Designing a helical minibinder against adenosylcobinamide kinase

The site on this adenosylcobinamide kinase from Eubacteriales posed a mixed chemical problem. Its helices offered small nonpolar side chains and a methionine, but these lay among acidic and basic residues and beside exposed backbone. A binder had to cover the greasy surface while accommodating the polar groups around it. All structures and binding outcomes described here were computational estimates, and none was measured.

Target sequence: MVLITGGSFQGKQAFAKETFQITEGIADGAAADFDELCRADLIINFEQWIARELREKNHAAVKAGQLAEENPGVVICAAELGCGIVPADAFDRQWRETTGRICCMLAEKSDAVYRVICGIGTKIKGEDKE

Starting binder sequence: SFEAFRNALSTFKAIMFELSDDEEAVERLYAELRREAARIEREGPEDAKEAQIDLFRKYIRKLAEISPDVDEELLKEIEDLFARMIRRN

The predicted pose of the binder on its target:
């Protein structure tokens, strides 16, 4: 598994496609169902999938754990929600917290973690050993 | 390996906070789990997979006691997830 993090509009998707040579099997977390995530080579907008699960009162952390077991090779792009002012809306606070806990869990399972800033990806976890 | 066990602990922490609103009870329960996990890691047999799976089953049931909306189907889903995580490695 590979996790790619960074702020919105930092170029995570382009970095993922170029770095991992991904042209097909891209699932958008804003629209894809869970089975599509389990078959994808790249998941984009993963934090949007978490938001949808939370709105539906589903167990996003349980499903994310299942995703990691079903699709251990997947590359995941997830926006960082933990920066800046704490949201006033109760749902946005839950979403920020849940996304943070899931991404920490996924990062621990991942062979590599990248942070993308201004289109530049920096590896923050994993040895670059061949 | 014990790496898979440690990854499972992180996964369980995320699930605990999702399923229970009682953060103090979650923190106490996770601290208990961590102590028993450290004991298995330190003192357990070299192939401790069944002991690790049994530990998660125990704490999944304890989690249900502080999470009133968790039904048996969800508990089975969580138990199966952790068995897979431990046996995969």
């Amino acid at each position: 598994m590979v996790l790619i993090t960074g702020g919105s509009f930092q170029g995570k998707q382009a970095f993922a496609k170029e770095t991992f040579q991904i042209t097909e099997g891209i699932a958008d977390g804003a629209a894809a169902d869970f089975d599509e995530l389990c078959r994808a080579d790249l998941i984009i907008n993963f934090e949007q999938w978490i938001a949808r699960e939370l709105r539906e009162k589903n167990h996003a952390a349980v499903k994310a754990g299942q995703l990691a077991e079903e699709n251990p090779g997947v590359v995941i792009c997830a926006a960082e929600l933990g920066c800046g002012i704490v949201p006033a809306d109760a749902f946005d606070r839950q979403w920020r917290e849940t996304t943070g806990r899931i991404c920490c869990m996924l990062a621990e399972k991942s062979d590599a973690v990248y942070r993308v800033i201004c289109g530049i990806g920096t590896k923050i976890k994993g040895e670059d050993k061949e | 390996s014990f790496e898979a066990f440690r990854n499972a602990l992180s996964t369980f922490k995320a699930i605990m906070f999702e399923l229970s609103d009682d953060e103090e009870a979650v923190e106490r329960l996770y601290a208990e789990l961590r102590r028993e996990a450290a004991r298995i890691e330190r003192e357990g047999p070299e192939d401790a997979k069944e002991a690790q799976i049994d530990l998660f089953r125990k704490y999944i049931r304890k989690l249900a006691e502080i999470s009133p909306d968790v039904d048996e189907e969800l508990l089975k889903e969580i138990e199966d997830l952790f068995a897979r995580m431990i046996r995969r490695n």

The 89-residue binder met the target mainly through helices 1 and 4. Helix 1 ran past target M105 and R101 to the stretch from H59 to V62, while helix 4 lay along target V62, G65, Q66, E69 and E70. Each design was made from, and compared with, the best one so far, called the incumbent. Mutations always refer to the binder.

The first design, R88N in helix 4, scored above the starting sequence and became the incumbent. The arginine had formed a salt bridge with target E69, whereas the shorter, neutral asparagine only grazed it. Binder T11 also lost its hydrogen bond to target K109. These losses did not explain the gain, though they suggested that the exposed salt bridge was dispensable.

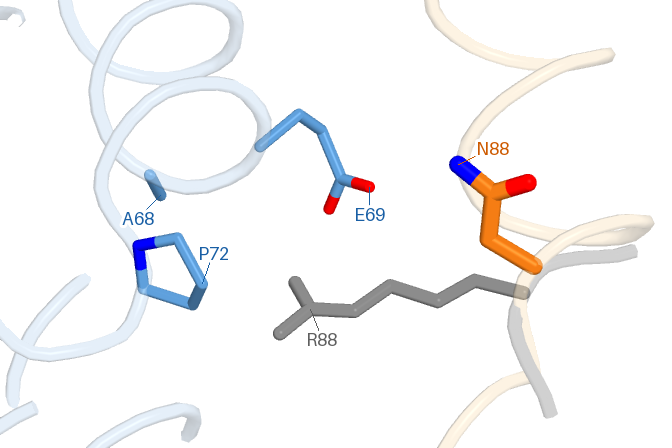
R88N near target A68, E69 and P72, with the old side chain in gray, the new one in orange and target residues in blue. The close-ups each come from a single predicted structure, whose polar contacts are dashed; a bond that most other predictions lack is treated as absent in the text.

S10L, in helix 1, scored level with the incumbent and was not kept. Serine had hydrogen-bonded to target E108, and leucine instead rested against target M105 and E108. The added nonpolar contact may have roughly repaid the lost bond.

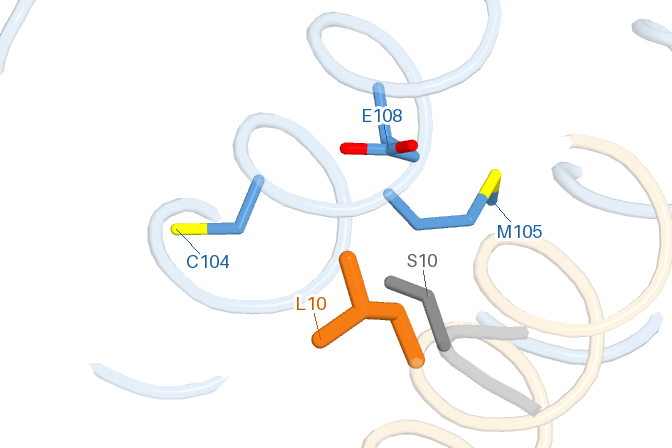
S10L beside target C104, M105 and E108.

Pairing E18R in helix 1 with L81M in helix 4 gave a design that scored far below the incumbent. Binder E18 had lain against target H59, A60 and A61, accepting hydrogen bonds from the backbone of both alanines, and L81 had covered target G65 and Q66. The variant could not be placed reliably on the target. Arginine cannot accept those bonds as a carboxylate does, which offered a likely cause, but the methionine's share was unknown.

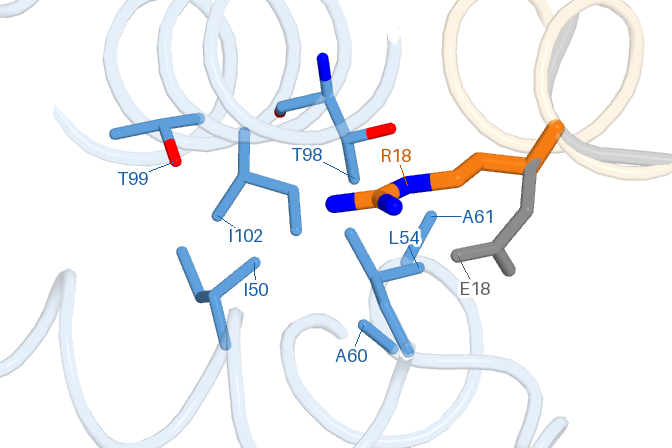
E18R, with the variant laid onto the earlier pose, near target L54, A60, A61, T98 and I102.

With T11A in helix 1, the score was essentially unchanged and the incumbent stayed. Alanine touched target M105 just as threonine had. Elsewhere, binder M85 gained contact with target G65, while binder K13 came near the like-charged target R101. Threonine's hydroxyl and extra methyl group apparently contributed little here.

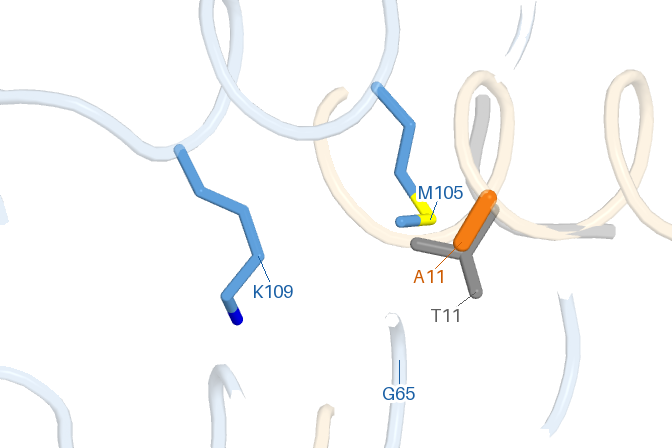
T11A among target G65, M105 and K109.

E77V in helix 4 also tied with the incumbent and was set aside. Both glutamate and valine made only glancing contact with target V62 and Q66, probably too little for the change from charged to nonpolar to matter.

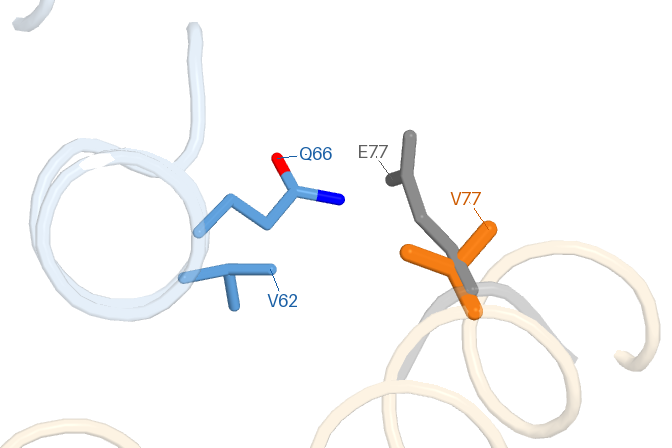
E77V near target V62 and Q66.

The design carrying M85F in helix 4 scored far below the incumbent. Methionine had leaned on target E69, but phenylalanine lay against target K109 instead. Binder R84 lost its salt bridge with target E70, although T11 regained its hydrogen bond to target K109. The rigid ring may have been unable to fit where the flexible chain had, disturbing this end of helix 4.

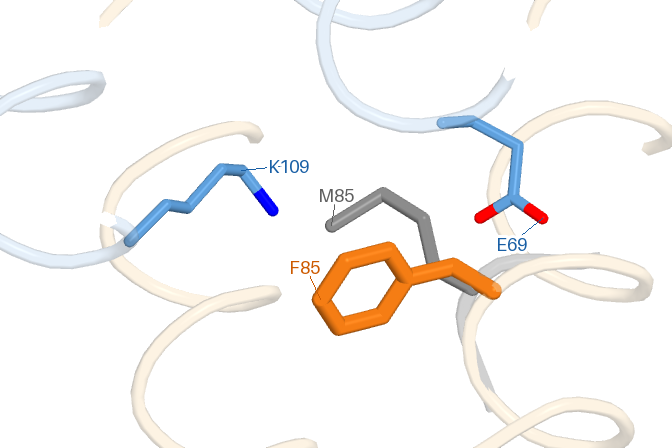
M85F with target E69 and K109.

E18A/E77V produced a score well below the incumbent's, by a wide margin. Alanine at binder position 18 scarcely reached target A61 and had no way to make the glutamate's backbone hydrogen bonds. Valine at 77 again just brushed target V62 and Q66. Since E77V alone had been neutral, the drop pointed to the loss of E18, whose carboxylate seemed to anchor helix 1.

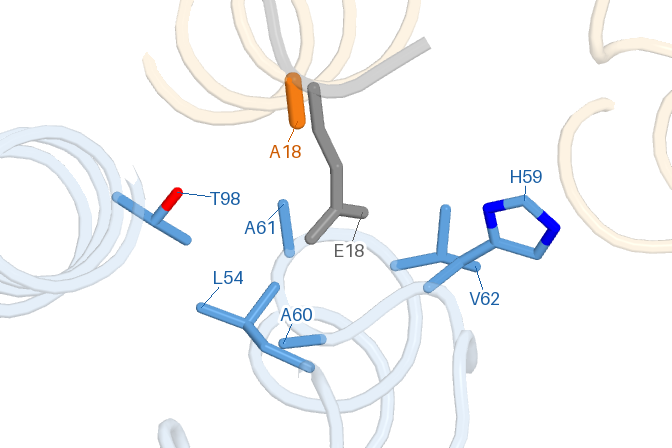
E18A facing target H59, A60, A61 and V62.

I53V, in helix 3, neither raised nor lowered the score appreciably and was not adopted. Neither residue had a lasting contact with the target, and the binder seemed to tolerate the removal of one carbon there.

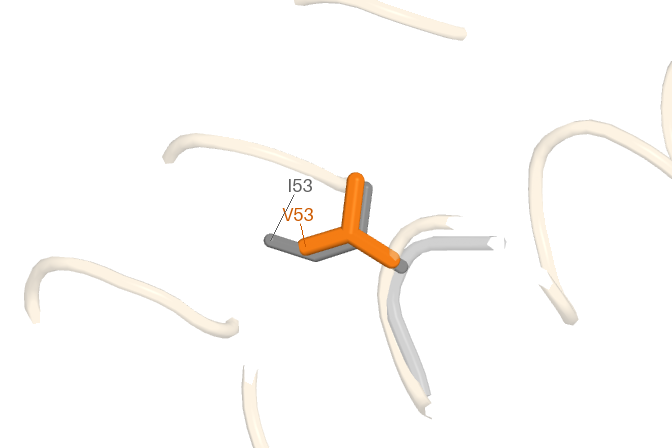
I53V, with no target residue close enough to be drawn.

Combining E18L with the helix 4 mutation L74E put the design far below the incumbent. Both original residues had touched target H59, and the variant had no dependable binding pose. Leucine could not accept hydrogen bonds from the backbone of target A60 and A61, while glutamate put a charge in place of a nonpolar contact. Either mutation, or both, could have been responsible.

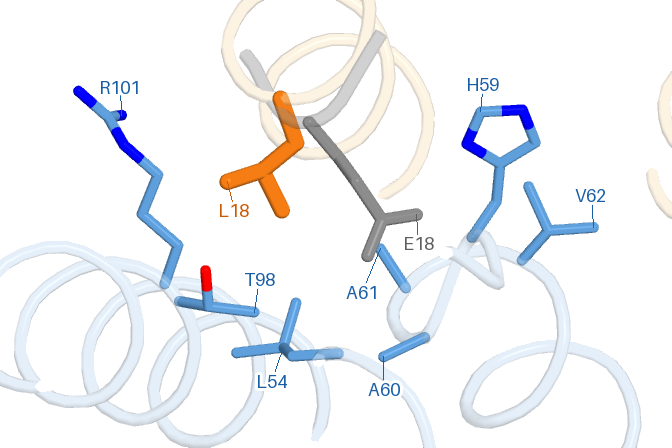
E18L near target L54, H59, A60, A61 and T98.

E18L/E77L likewise scored far below the incumbent. Again the model found no convincing placement, so the new contacts could not be read. Binder L74 was intact this time, and position 77 had been peripheral, which made the missing carboxylate the likelier cause. Nonpolar bulk at 18 appeared to be no substitute for backbone hydrogen bonds, although leucine at 77 was never tested alone.

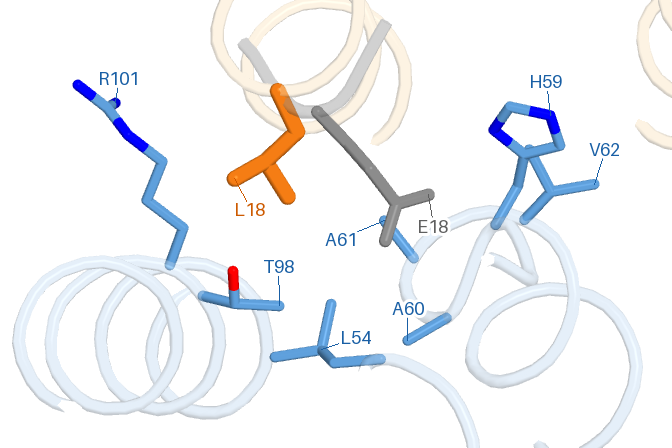
E18L beside target H59, A60, A61, V62 and R101.

Two helix 1 mutations, T11I/F17E, together scored far below the incumbent. Isoleucine kept the contact with target M105, and glutamate still lay against target R101, now with a salt bridge. Binder N88 gained a hydrogen bond to target E69, M85 shifted from target E69 to G65, and binder E23 moved away from the like-charged target E97. Much of this looked favorable, so the contacts left the result unexplained. Crowding at 11 and loss of the ring at 17 were both possible causes.

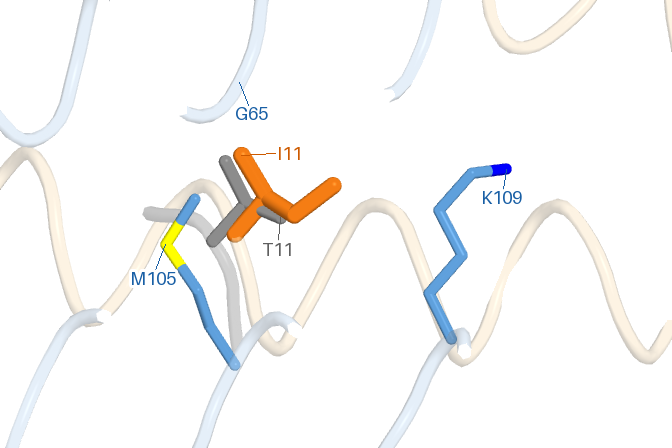
T11I with target G65, M105 and K109.

F17Y scored about even with the incumbent, which was retained. Tyrosine lay against target R101 as phenylalanine had. An aromatic face suits the long chain and flat, charged head of arginine, and the added hydroxyl seemed to offer nothing more.

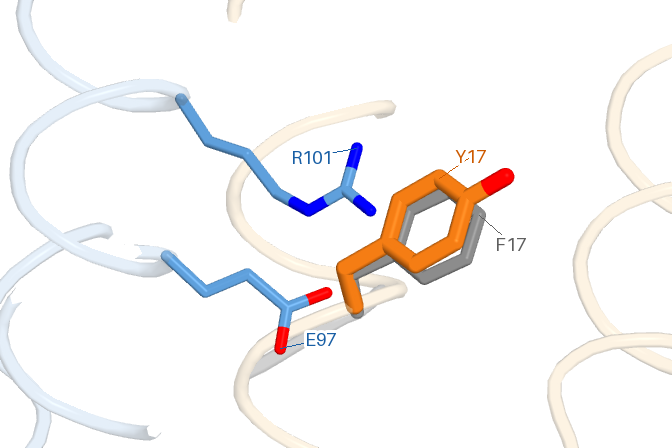
F17Y next to target E97 and R101.

E3R/T11N, both in helix 1, scored above the incumbent and replaced it. Binder E3 had made no consistent contact, but arginine formed a salt bridge with target D111 and a hydrogen bond to the backbone of target S110, despite the nearby positive charge of target K125. Asparagine at 11 kept the contact with target M105 and added a hydrogen bond to the backbone of target A61.

Around them, binder N7 gained a hydrogen bond to the backbone of target M105, and S10 settled against that methionine. Binder E77 came into contact with target V62, while E18 packed less closely against target A61. Both new side chains had found polar partners, so the gain could not be assigned to either alone.

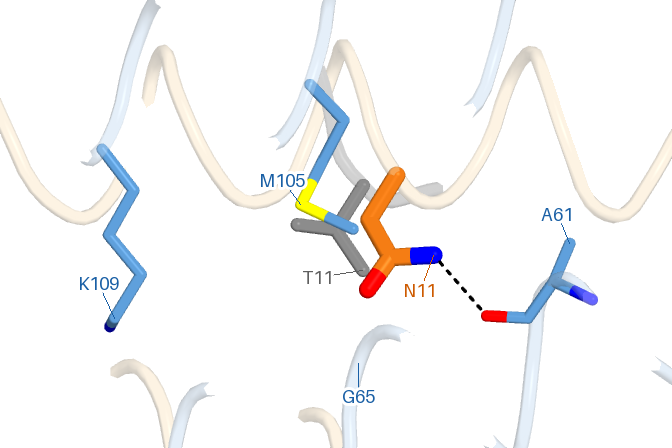
T11N among target A61, G65, M105 and K109.

The loop mutation E46N left the score much as it was and was not carried forward. Neither side chain engaged the target, consistent with this charge having little bearing on predicted binding.

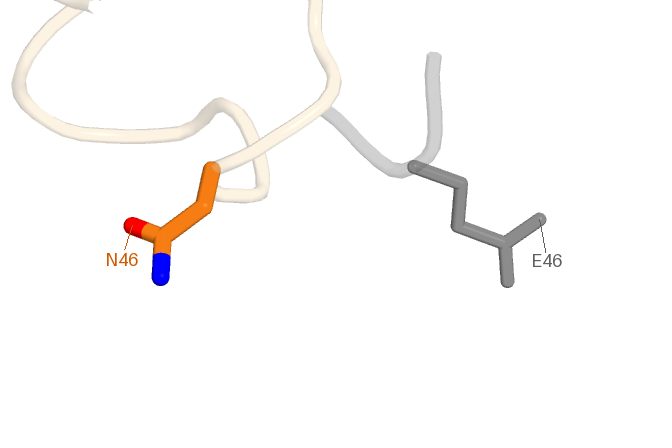
E46N, with the old binder laid onto the new pose and no target residue close enough to be drawn.

M85F, tried on the updated incumbent, scored far below it. Methionine had spanned target G65 and E69, and with phenylalanine the complex could no longer be modelled with confidence. Two large drops on different backgrounds suggested that this spot suited a slender, flexible side chain much better than an aromatic ring.

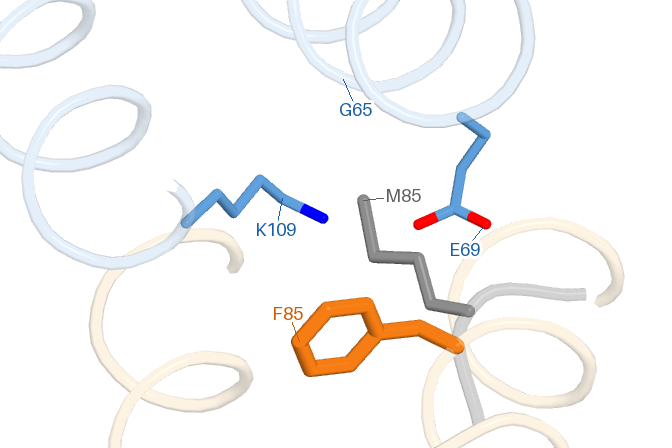
M85F near target G65, E69 and K109.

N7T in helix 1 lifted the score above the incumbent's, and this design took over. Asparagine had hydrogen-bonded to the backbone of target M105 and touched target K109. Threonine gave up the bond but nestled against both residues. Its methyl group may have suited the methionine and the hydrocarbon stem of the lysine better than an amide did.

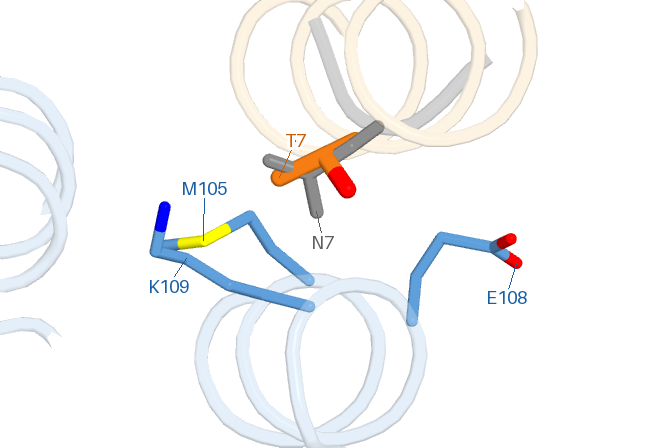
N7T beside target M105, E108 and K109.

P68D, in a binder loop, scored on a par with the incumbent and was dropped. Proline and aspartate both stayed clear of the target, so the added charge and backbone freedom had no evident effect on the interface.

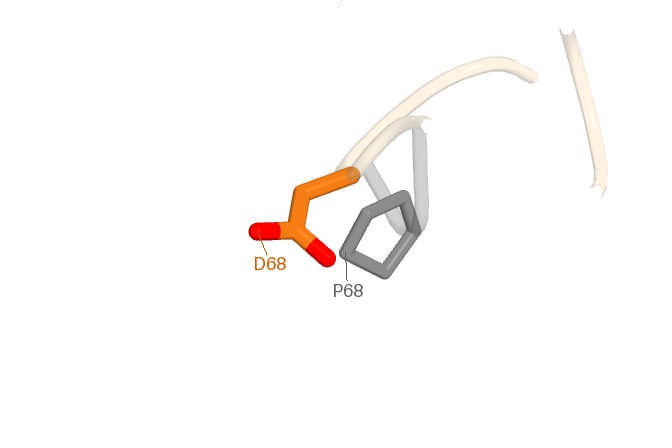
P68D, with no target residue near enough to be shown.

For F5L in helix 1 the score again held steady, and the incumbent stood. Neither residue kept in touch with the target. Binder R3 picked up contact with target K109, and E18 with target L54, but these indirect changes brought no clear benefit.

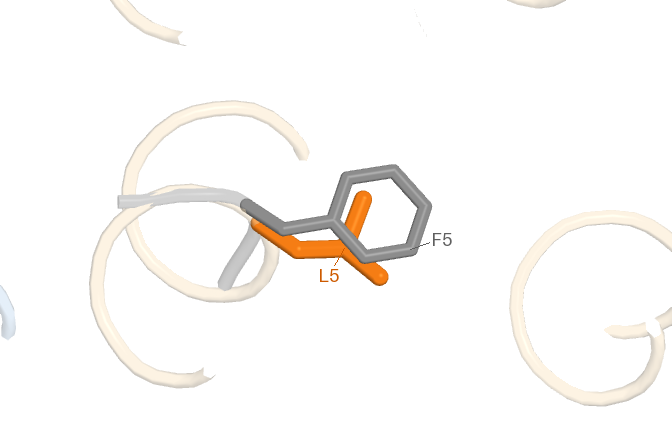
F5L, with no target residue within drawing range.

F5L/S10L came out level with the incumbent and was not kept. Position 5 remained off the interface, and binder E18 again touched target L54. Serine at 10 had by now been lying against target M105 and hydrogen-bonding to its backbone, and leucine exchanged that bond for packing across target M105 and E108. As before, the two kinds of contact seemed about equally useful.

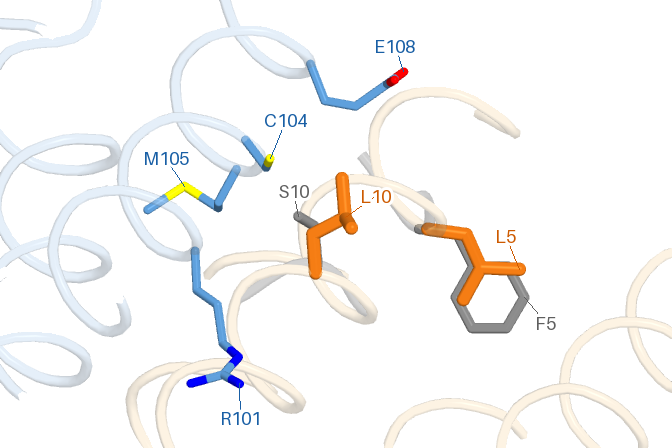
S10L and F5L, shown with target R101, C104, M105 and E108.

The best design overall carried E3R/N7T/T11N/R88N. It scored far above the starting binder, and its interface was predicted with confidence.

Final binder sequence: SFRAFRTALSNFKAIMFELSDDEEAVERLYAELRREAARIEREGPEDAKEAQIDLFRKYIRKLAEISPDVDEELLKEIEDLFARMIRNN

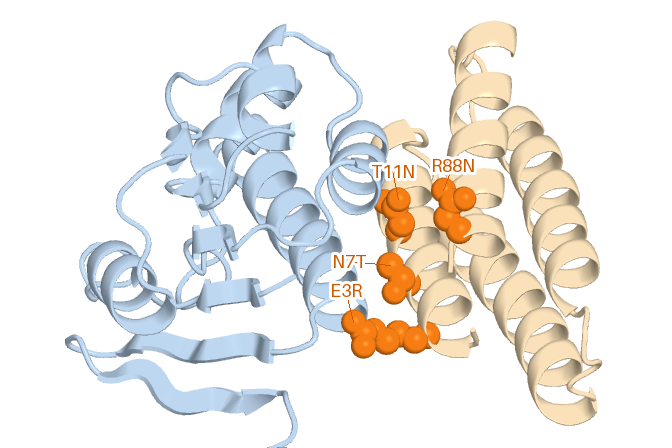
The final complex, with the target in pale blue, the binder in pale orange and side chains that differ from the start as orange spheres.

Taken together, the predictions favored keeping glutamate at binder position 18, where it accepted hydrogen bonds from the backbone of target A60 and A61. Every design that replaced it scored far lower, though each carried a second mutation. They also favored flexible methionine at 85, over target G65 and E69, and an aromatic ring at 17 was compatible with target R101. Binder I15, L19, L74, I78 and L81 supplied nonpolar cover from target H59 to Q66, and R6 and R84 formed salt bridges with target E108 and E70, but none of these was mutated alone.

Along helix 1, the predictions favored threonine at 7 against target M105 and K109, and the pair of arginine at 3, reaching target D111, with asparagine at 11, reaching the backbone of target A61. At 88 they preferred asparagine to arginine. Position 10 accepted serine or leucine, and the individual mutations at 5, 46, 53, 68 and 77 made little difference. The changes they argued against were removing the carboxylate at 18, placing phenylalanine at 85, and combining isoleucine at 11 with glutamate at 17.